# A nanobody against a RimJ/RimL family N-acetyltransferase

Our target is a RimJ/RimL family protein N-acetyltransferase from Actinomycetes.

Target sequence: MVVTLRVPAGEAGGAPLLLRPWSPGDAAALVEVHRDPALRHWTGRVAGDERAAASLLANERRGWLTGERRAFAVLEELDEPDPARQEPGRAQDGRSAGGPAACLWVEGGRLAGHVVLKGCRSGAPVAEVGYWTAAHARGRGVAPRALEAVVAWAFETYGPAGLRRLELLHQVDNTASCRVAAKTRFVLDGVLPPAPPAWPGSGHRHVRHAD

Starting nanobody, numbered sequentially along the chain: QVQLVESGGGLVQPGGSLRLSCVASGFTTRPQTAVTMGWFRQAPGKEREGLSRIAMDSSGSTSYSDSVKGRFTISRDNAKNTVYLQMNSLKPEDTAVYYCARIVRILRTGVYTFYWGQGTQVTVSS

The two are predicted to dock like this:
């Protein structure tokens, strides 16, 4: 079953967000976002070109089909969502603003991030969330708003089947992830041992319970 | 697990009628949410279009797009967790995949969750 989420404008003036499954049309925007050194440093799954992006997007599509993972592209919209209509966001014409930002516009808006639910099979009591934010979207409340929407959806969808807890894992020196966890009412639950080569240092485990 | 299953699509001649059904299962009504069920369609190469919706609270309030107003009627049977779309006076331009959606608004945050069915093909052709 396909799911889309619509997040209203933030109190601080943040744009409305559309969260939808990744699609093949997102490949070029994904490559552009993945040029950011911070994303390449913290994210183990980056696309260097459109062929690599197409492979990553095919894997995310397979995740929705199998139930192994549910990954959302996070898009910024200019208009409030219309709940009676699933409308692809109108492409913002960033070319009028005179910049490469135009390559970030896809169906539904400007690519701003990614949120994923992992281990969301029926009957699982615990699942994991992960996220990343495009460089242009950092510091504007995108990550906590998108993550909160996915958390609410996950408990509504899988709570009746037994989901009781969500975990957010990150390396301890990724302090932005601690701030996002706090803003989304995840509570620090533990420290994870190093797992080189991917995680050379310790990690944090934050948890959020259903209710 | 939550699921939406559409049925009732098929081939019909212009001027004919079809009745679509959408059965919802695995959903629970949660406090502090507002729930609407709706019908959407998507023809090849076109954007998905909202057609009709019905509130799942006691009001049962309905709305229709101008393209189907007067020809299509949405209804519900809450005992069966089912919504219907009665489609009359069908035209070739009604040919599309028809999707059921369950739309849940979380009142505290204003977030809308759209749960989509797999769709059912409707073809209007002589």
């Amino acid at each position: 079953m396909v799911v889309t989420l619509r997040v209203p404008a933030g109190e601080a003036g943040g744009a409305p967000l559309l969260l939808r499954p990744w699609s093949p049309g997102d490949a070029a925007a994904l490559v552009e976002v993945h040029r950011d050194p911070a994303l390449r440093h913290w994210t183990g799954r980056v696309a260097g070109d459109e062929r690599a992006a197409a492979s990553l997007l095919a894997n995310e599509r397979r995740g929705w089909l199998t139930g192994e993972r549910r990954a959302f592209a996070v898009l910024e919209e200019l208009d409030e969502p219309d709940p009676a209509r699933q409308e692809p966001g109108r492409a913002q014409d960033g070319r009028s603003a005179g910049g490469p930002a135009a390559c970030l516009w896809v169906e539904g808006g400007r690519l701003a991030g990614h949120v994923v639910l992992k281990g969301c099979r029926s009957g699982a009591p615990v699942a994991e969330v992960g996220y990343w934010t495009a460089a242009h979207a950092r510091g504007r409340g995108v990550a906590p708003r998108a993550l909160e929407a996915v958390v609410a959806w996950a408990f509504e969808t899988y709570g009746p089947a037994g989901l009781r807890r969500l975990e957010l894992l990150h390396q301890v020196d990724n302090t932005a992830s601690c701030r996002v966890a706090a803003k989304t009412r995840f509570v620090l639950d533990g420290v994870l041992p190093p797992a080189p080569p991917a995680w050379p240092g310790s990690g944090h485990r934050h948890v959020r319970h259903a209710d | 697990q939550v699921q939406l299953v559409e049925s009732g699509g098929g081939l019909v001649q212009p001027g004919g009628s079809l009745r679509l059904s959408c059965v919802a299962s695995g959903f629970t009504t949660r406090p502090q949410t507002a729930v609407t069920m709706g019908w959407f369609r998507q023809a090849p190469g076109k954007e998905r279009e909202g057609l009709s919706r019905i509130a799942m609270d006691s009001s049962g309030s309905t709305s229709y797009s101008d393209s189907v107003k007067g020809r299509f009627t949405i209804s519900r049977d809450n005992a069966k967790n089912t919504v219907y779309l009665q489609m009359n006076s069908l035209k070739p331009e009604d040919t599309a995949v028809y999707y059921c959606a369950r739309i849940v608004r979380i009142l505290r945050t204003g977030v809308y969750t759209f749960y989509w069915g797999q769709g059912t093909q409707v073809t209007v052709s002589s």

Every structure and binding outcome here is computed, and none is measured in an assay.

## CDR2

We begin with R53W, at a binder arginine that has no lasting contact with the target. The variant is dropped, as it is predicted to bind worse. The tryptophan finds no stable partner either, although binder I106 now meets target A152. The contacts don't explain the loss.

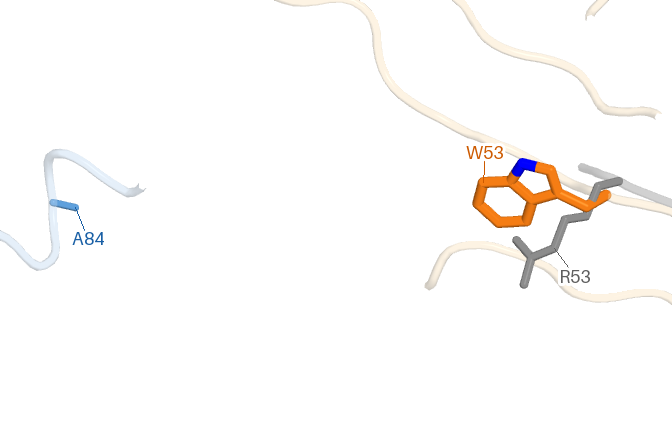
R53W with target A84, showing the old side chain in gray, the new one in orange and the target in blue. The close-ups each come from a single predicted structure, whose polar contacts are dashed; the text counts only contacts that most of the models share.

## CDR3 along the target's strand and helix

Round two is R108G. This arginine forms a salt bridge with target E148, but also sits near the target's positive R185 and R208. In simulations, the variant binds about as favorably as the parent sequence, our best design so far, which stays in place. Glycine holds no contact, binder V111 leaves target V7, and binder I106 reaches target A152. Losing an attraction and a repulsion together may even out.

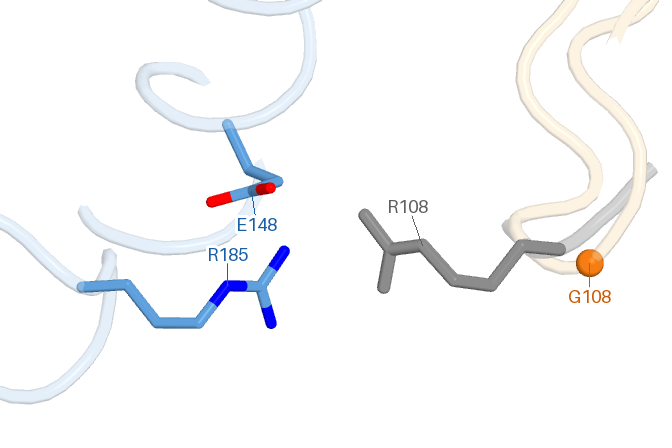
R108G with target E148 and R185.

Next comes F114V. The phenylalanine rests against target R6, while its backbone hydrogen-bonds to that of target T4. Carrying valine, the binder is expected to attach about as firmly, so we retain F114. The backbone bond survives, and binder Y112 now leans on R6, perhaps standing in for the missing ring.

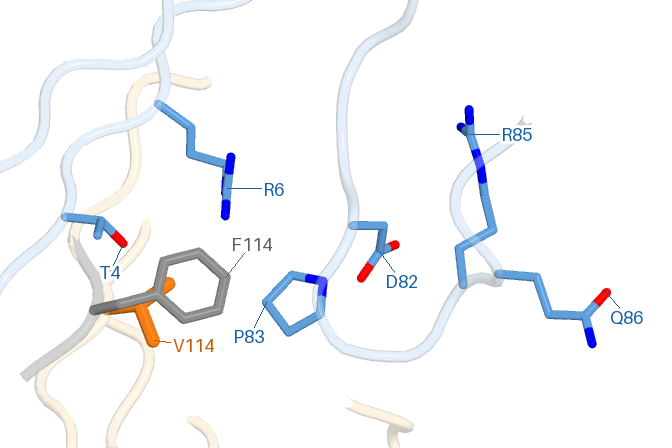
F114V with target T4, R6, D82, P83, R85 and Q86.

Now consider T109E, at a threonine that only grazes target P8. This one is a keeper, with better predicted binding, and it enters the parent sequence. The glutamate forms a salt bridge with target R185 and lies against target A152. Meanwhile, binder R108 pairs with target D211, binder I106 meets target A152 and E156, and binder V111 loses target V7. The gains plausibly outweigh the cost of placing an acid near target E148.

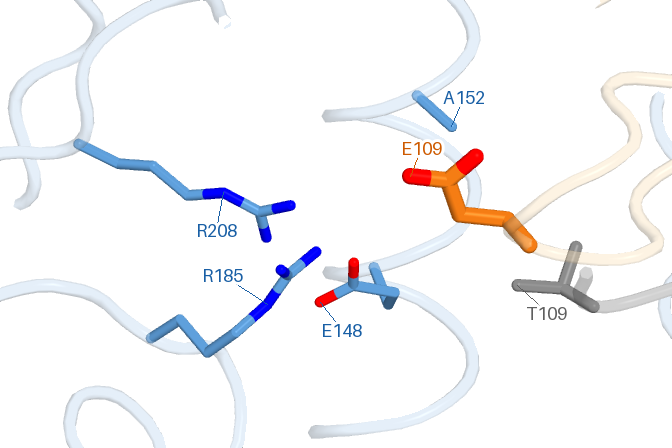
T109E with target E148, A152, R185 and R208.

Round five, V111I, enlarges a valine that sits on A149 in the target's helix. The modelled complex is about as favorable as before, so valine stays. Isoleucine touches the same alanine, and its extra carbon seems to add nothing.

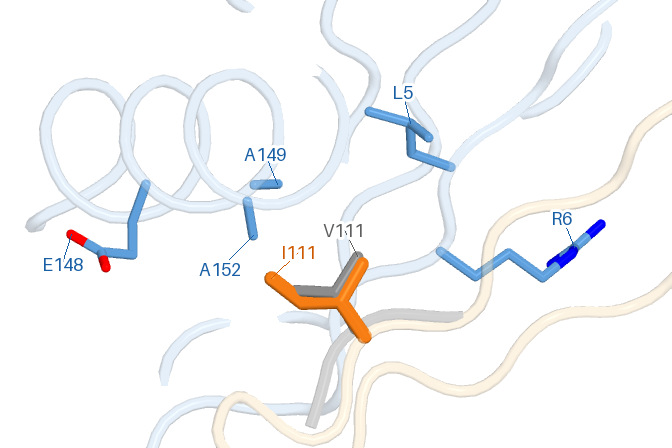
V111I with target L5, R6, E148, A149 and A152.

## CDR1 at the helix

Let's move to R30P. The arginine lies along target E156, forms a salt bridge with it, and hydrogen-bonds to the backbone of target F155. With proline, the binder is predicted to hold less firmly, and we keep R30. Proline still touches E156 but can make neither polar interaction, which probably accounts for the decline. Binder R108 also loses its bridge to target D211.

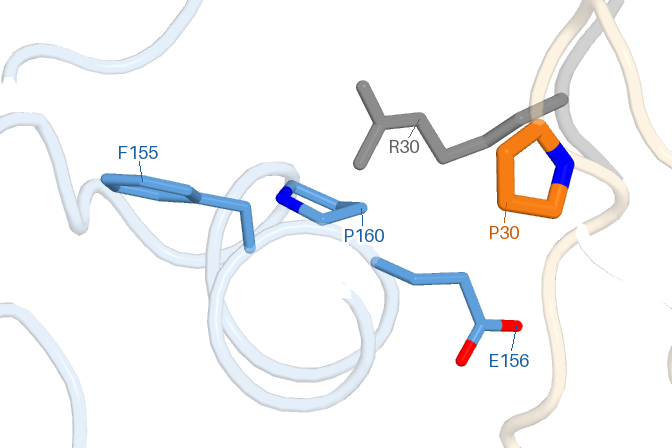
R30P with target F155, E156 and P160.

## CDR3 beside the target's arginines

Round seven is F114R, replacing the ring that lies against target R6. We drop it, because predicted binding is far worse. The backbone bond to target T4 remains, but a positive side chain now sits beside R6. Since valine is tolerated here in the starting design, repulsion is a likelier cause than loss of the ring.

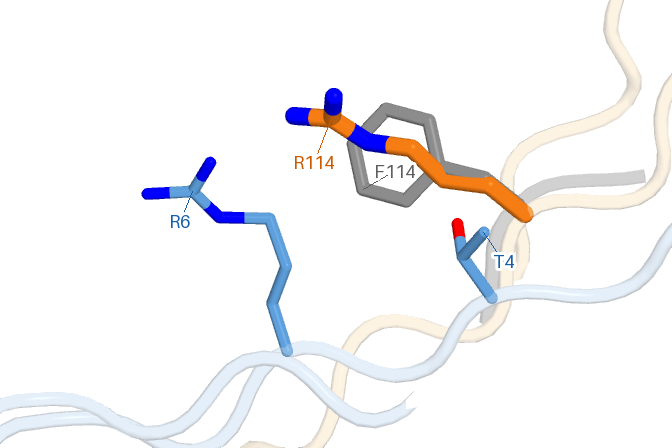
F114R with target T4 and R6.

What about R108N? In the current parent sequence, this arginine pairs with target D211 while lying near target R185. In simulations, the variant binds far less favorably and is set aside. Asparagine keeps no steady hold on the target. Binder R30 also loses its salt bridge to target E156, which gains a hydrogen bond from binder Y115. Given glycine's neutral result earlier, R108 may matter more once E109 is its neighbor.

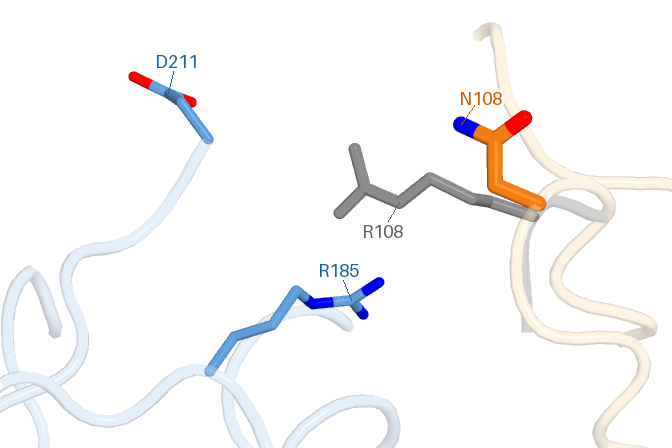
R108N with target R185 and D211.

R108H puts a ring in place of that same partner of target D211. The binder is expected to attach much less firmly, so arginine stays. Histidine only brushes D211. Being shorter and mostly uncharged, it is presumably a poor substitute in a salt bridge.

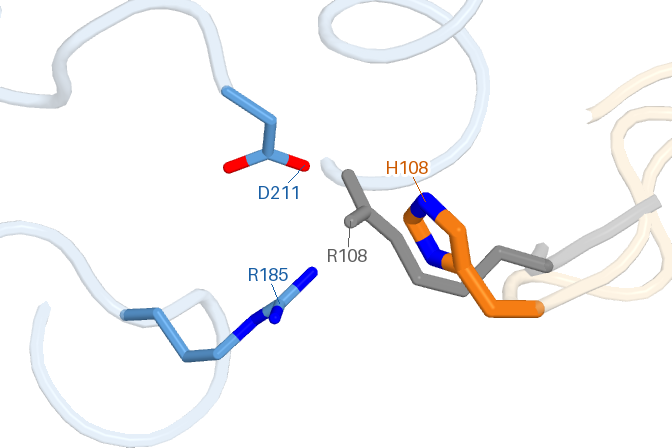
R108H with target R185 and D211.

With R108Y, a larger aromatic group replaces the arginine near target R185 and D211. The variant is dropped, with far worse predicted binding. Its placement on the target is too uncertain for us to read contacts, so we cannot give a structural reason.

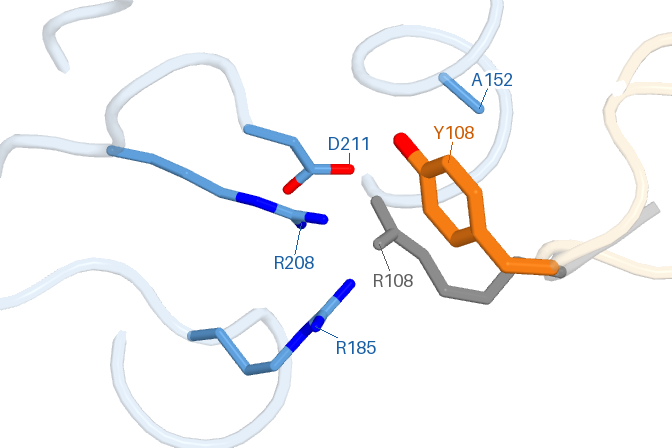
R108Y laid onto the parent sequence's pose, with target A152, R185, R208 and D211.

Round eleven, F114K, returns to the phenylalanine beside target R6. The simulated variant binds far less favorably, and the parent sequence stands. Lysine preserves the backbone bond to target T4 but gives up the packing against R6, and binder E109 loses its bridge to target R185. Taken with the arginine and valine results, this suggests that positive charge is unwelcome here.

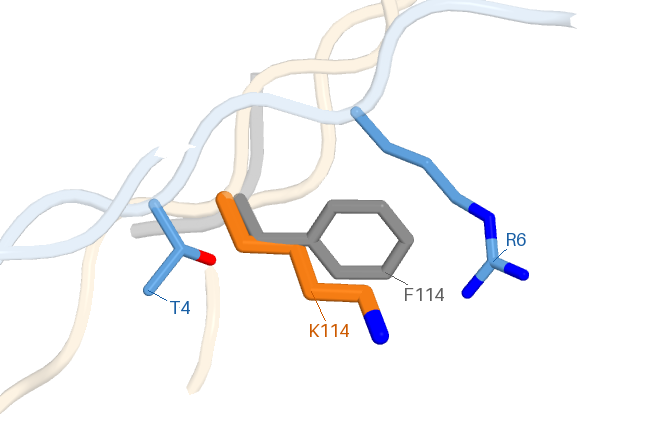
F114K with target T4 and R6.

## CDR3 where strand and helix meet

Now take V111W, at the valine resting on target A149. Carrying tryptophan, the binder is predicted to attach much more weakly, so we keep valine. The new ring touches target V7, P8, E148, A149 and A152. However, binder I106 loses target A152 and E156, and binder R108 loses target D211. The bulk probably displaces the rest of the loop, so a residue can gain contacts at the interface's expense.

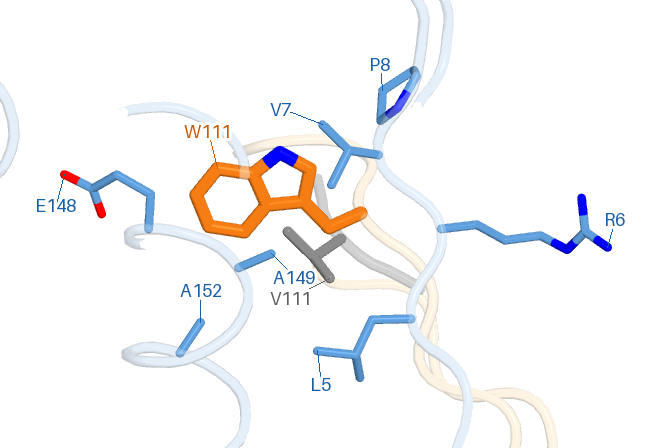
V111W with target L5, R6, V7, P8, E148, A149 and A152.

Next door, Y112E changes a tyrosine whose backbone hydrogen-bonds to that of target R6. It is predicted to bind better and joins E109 in the parent sequence. Glutamate makes the same backbone bond, so the contacts don't explain the gain. A general attraction to the positive R6 is plausible, although no salt bridge appears.

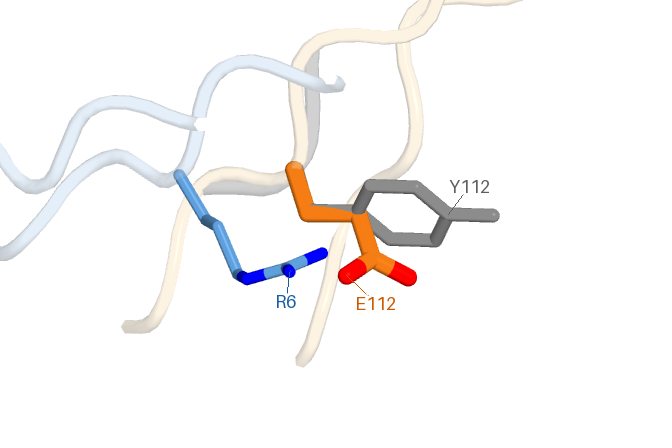
Y112E with target R6.

Round fourteen tries V111I in this new background, where valine still touches target A149. Computed binding is about as favorable as for the parent sequence, which is unchanged. Isoleucine now reaches target E148 as well. The site seems to accept a little extra bulk without rewarding it.

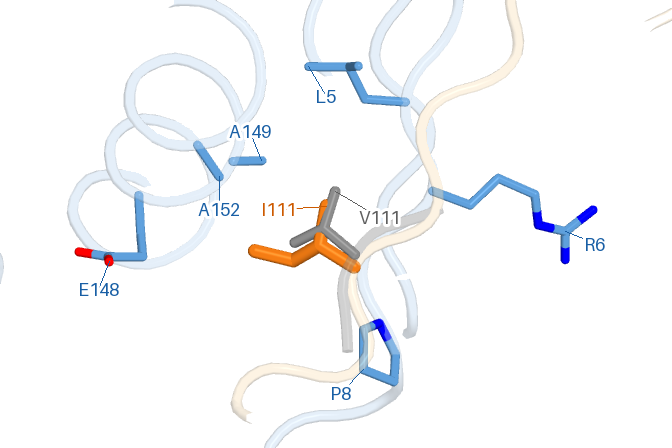
V111I with target L5, R6, P8, E148, A149 and A152.

Then we have Y115T. The tyrosine lies across target M1 and V3 and hydrogen-bonds to target T157. With threonine, the binder is expected to hold less firmly, so tyrosine remains. The shorter side chain only skims target M1, V2 and V3, and the hydrogen bond is gone. Spanning strand and helix probably takes tyrosine's reach.

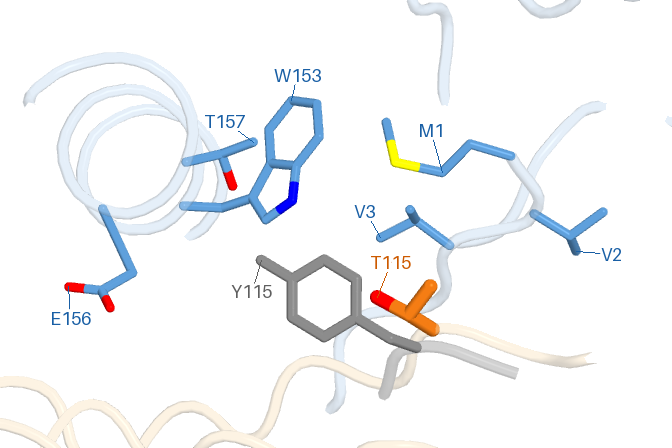
Y115T with target M1, V2, V3, W153, E156 and T157.

Our next substitution is T113I, at a threonine nestled against target L5 and W153. We carry this one forward, as it is predicted to bind better. Isoleucine retains both contacts and adds target E156, while binder R30 regains its hydrogen bond to the backbone of target F155. A larger, wholly nonpolar side chain likely suits the leucine and tryptophan better than one bearing a hydroxyl.

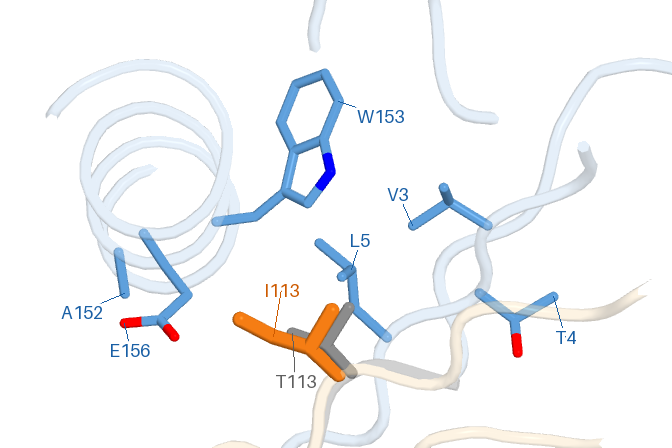
T113I with target V3, T4, L5, A152, W153 and E156.

## CDR3 at the patch of mixed charge

Round seventeen, E109T, restores the starting threonine. The glutamate it replaces bridges to target R185 while pressing against the like-charged target E148. In simulations, the variant binds about as favorably as the parent sequence, so E109 stays. Threonine merely grazes target P8, but binder R108 now pairs with E148, while also approaching the positive target R208. One salt bridge may be compensating for another, and E109's earlier advantage appears to depend on context.

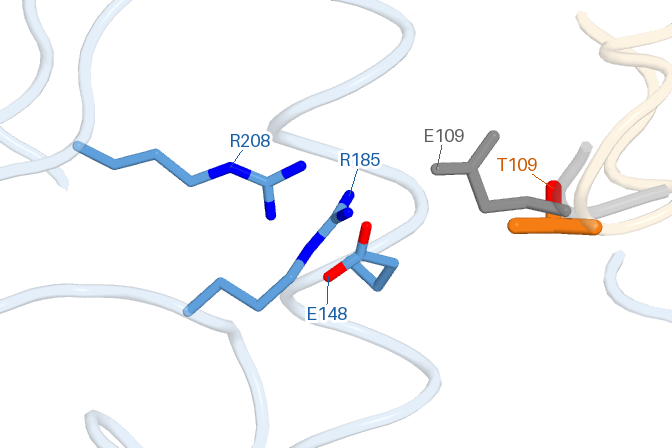
E109T with target E148, R185 and R208.

## The whole interface

The best design of the series carries T109E, Y112E and T113I. It is predicted to bind far better than the start, and its interface is modelled with confidence.

Final sequence: QVQLVESGGGLVQPGGSLRLSCVASGFTTRPQTAVTMGWFRQAPGKEREGLSRIAMDSSGSTSYSDSVKGRFTISRDNAKNTVYLQMNSLKPEDTAVYYCARIVRILREGVEIFYWGQGTQVTVSS

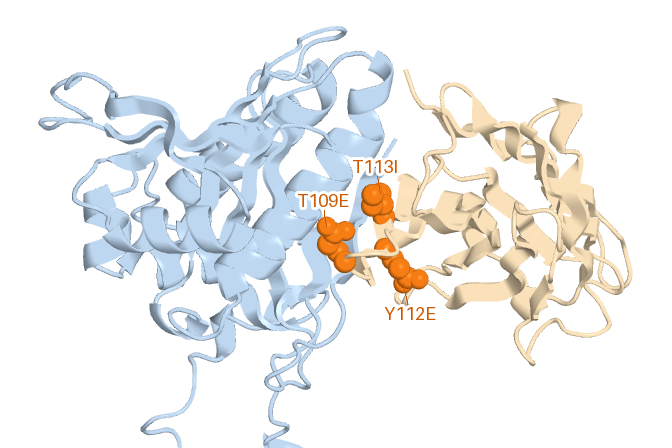
The final complex, with the target in pale blue, the binder in pale orange and the side chains that differ from the start as orange spheres.

So what does this target want? The predictions favor a binder that pairs with its N-terminal strand, with the backbones of binder E112, F114 and W116 bonding to target R6, T4 and V2, respectively. Near R6, they prefer glutamate to tyrosine at binder position 112, and a nonpolar residue, phenylalanine or valine, at 114.

Toward the target's helix, they favor a modest aliphatic side chain at binder position 111, isoleucine at 113 against target L5 and W153, and tyrosine at 115 reaching target T157. From CDR1, they favor arginine at 30, paired with target E156.

Binder positions 108 and 109 are best judged together. With E109 present, arginine at 108 is strongly preferred to the alternatives tried, although its bridge to target D211 is absent from the final model. In that final background, threonine serves about as well as glutamate at 109.

On the binder, the predictions steer us away from positive charge at 114, tryptophan at 111 or 53, proline at 30, a short side chain such as threonine at 115, and asparagine, histidine or tyrosine at 108 alongside E109.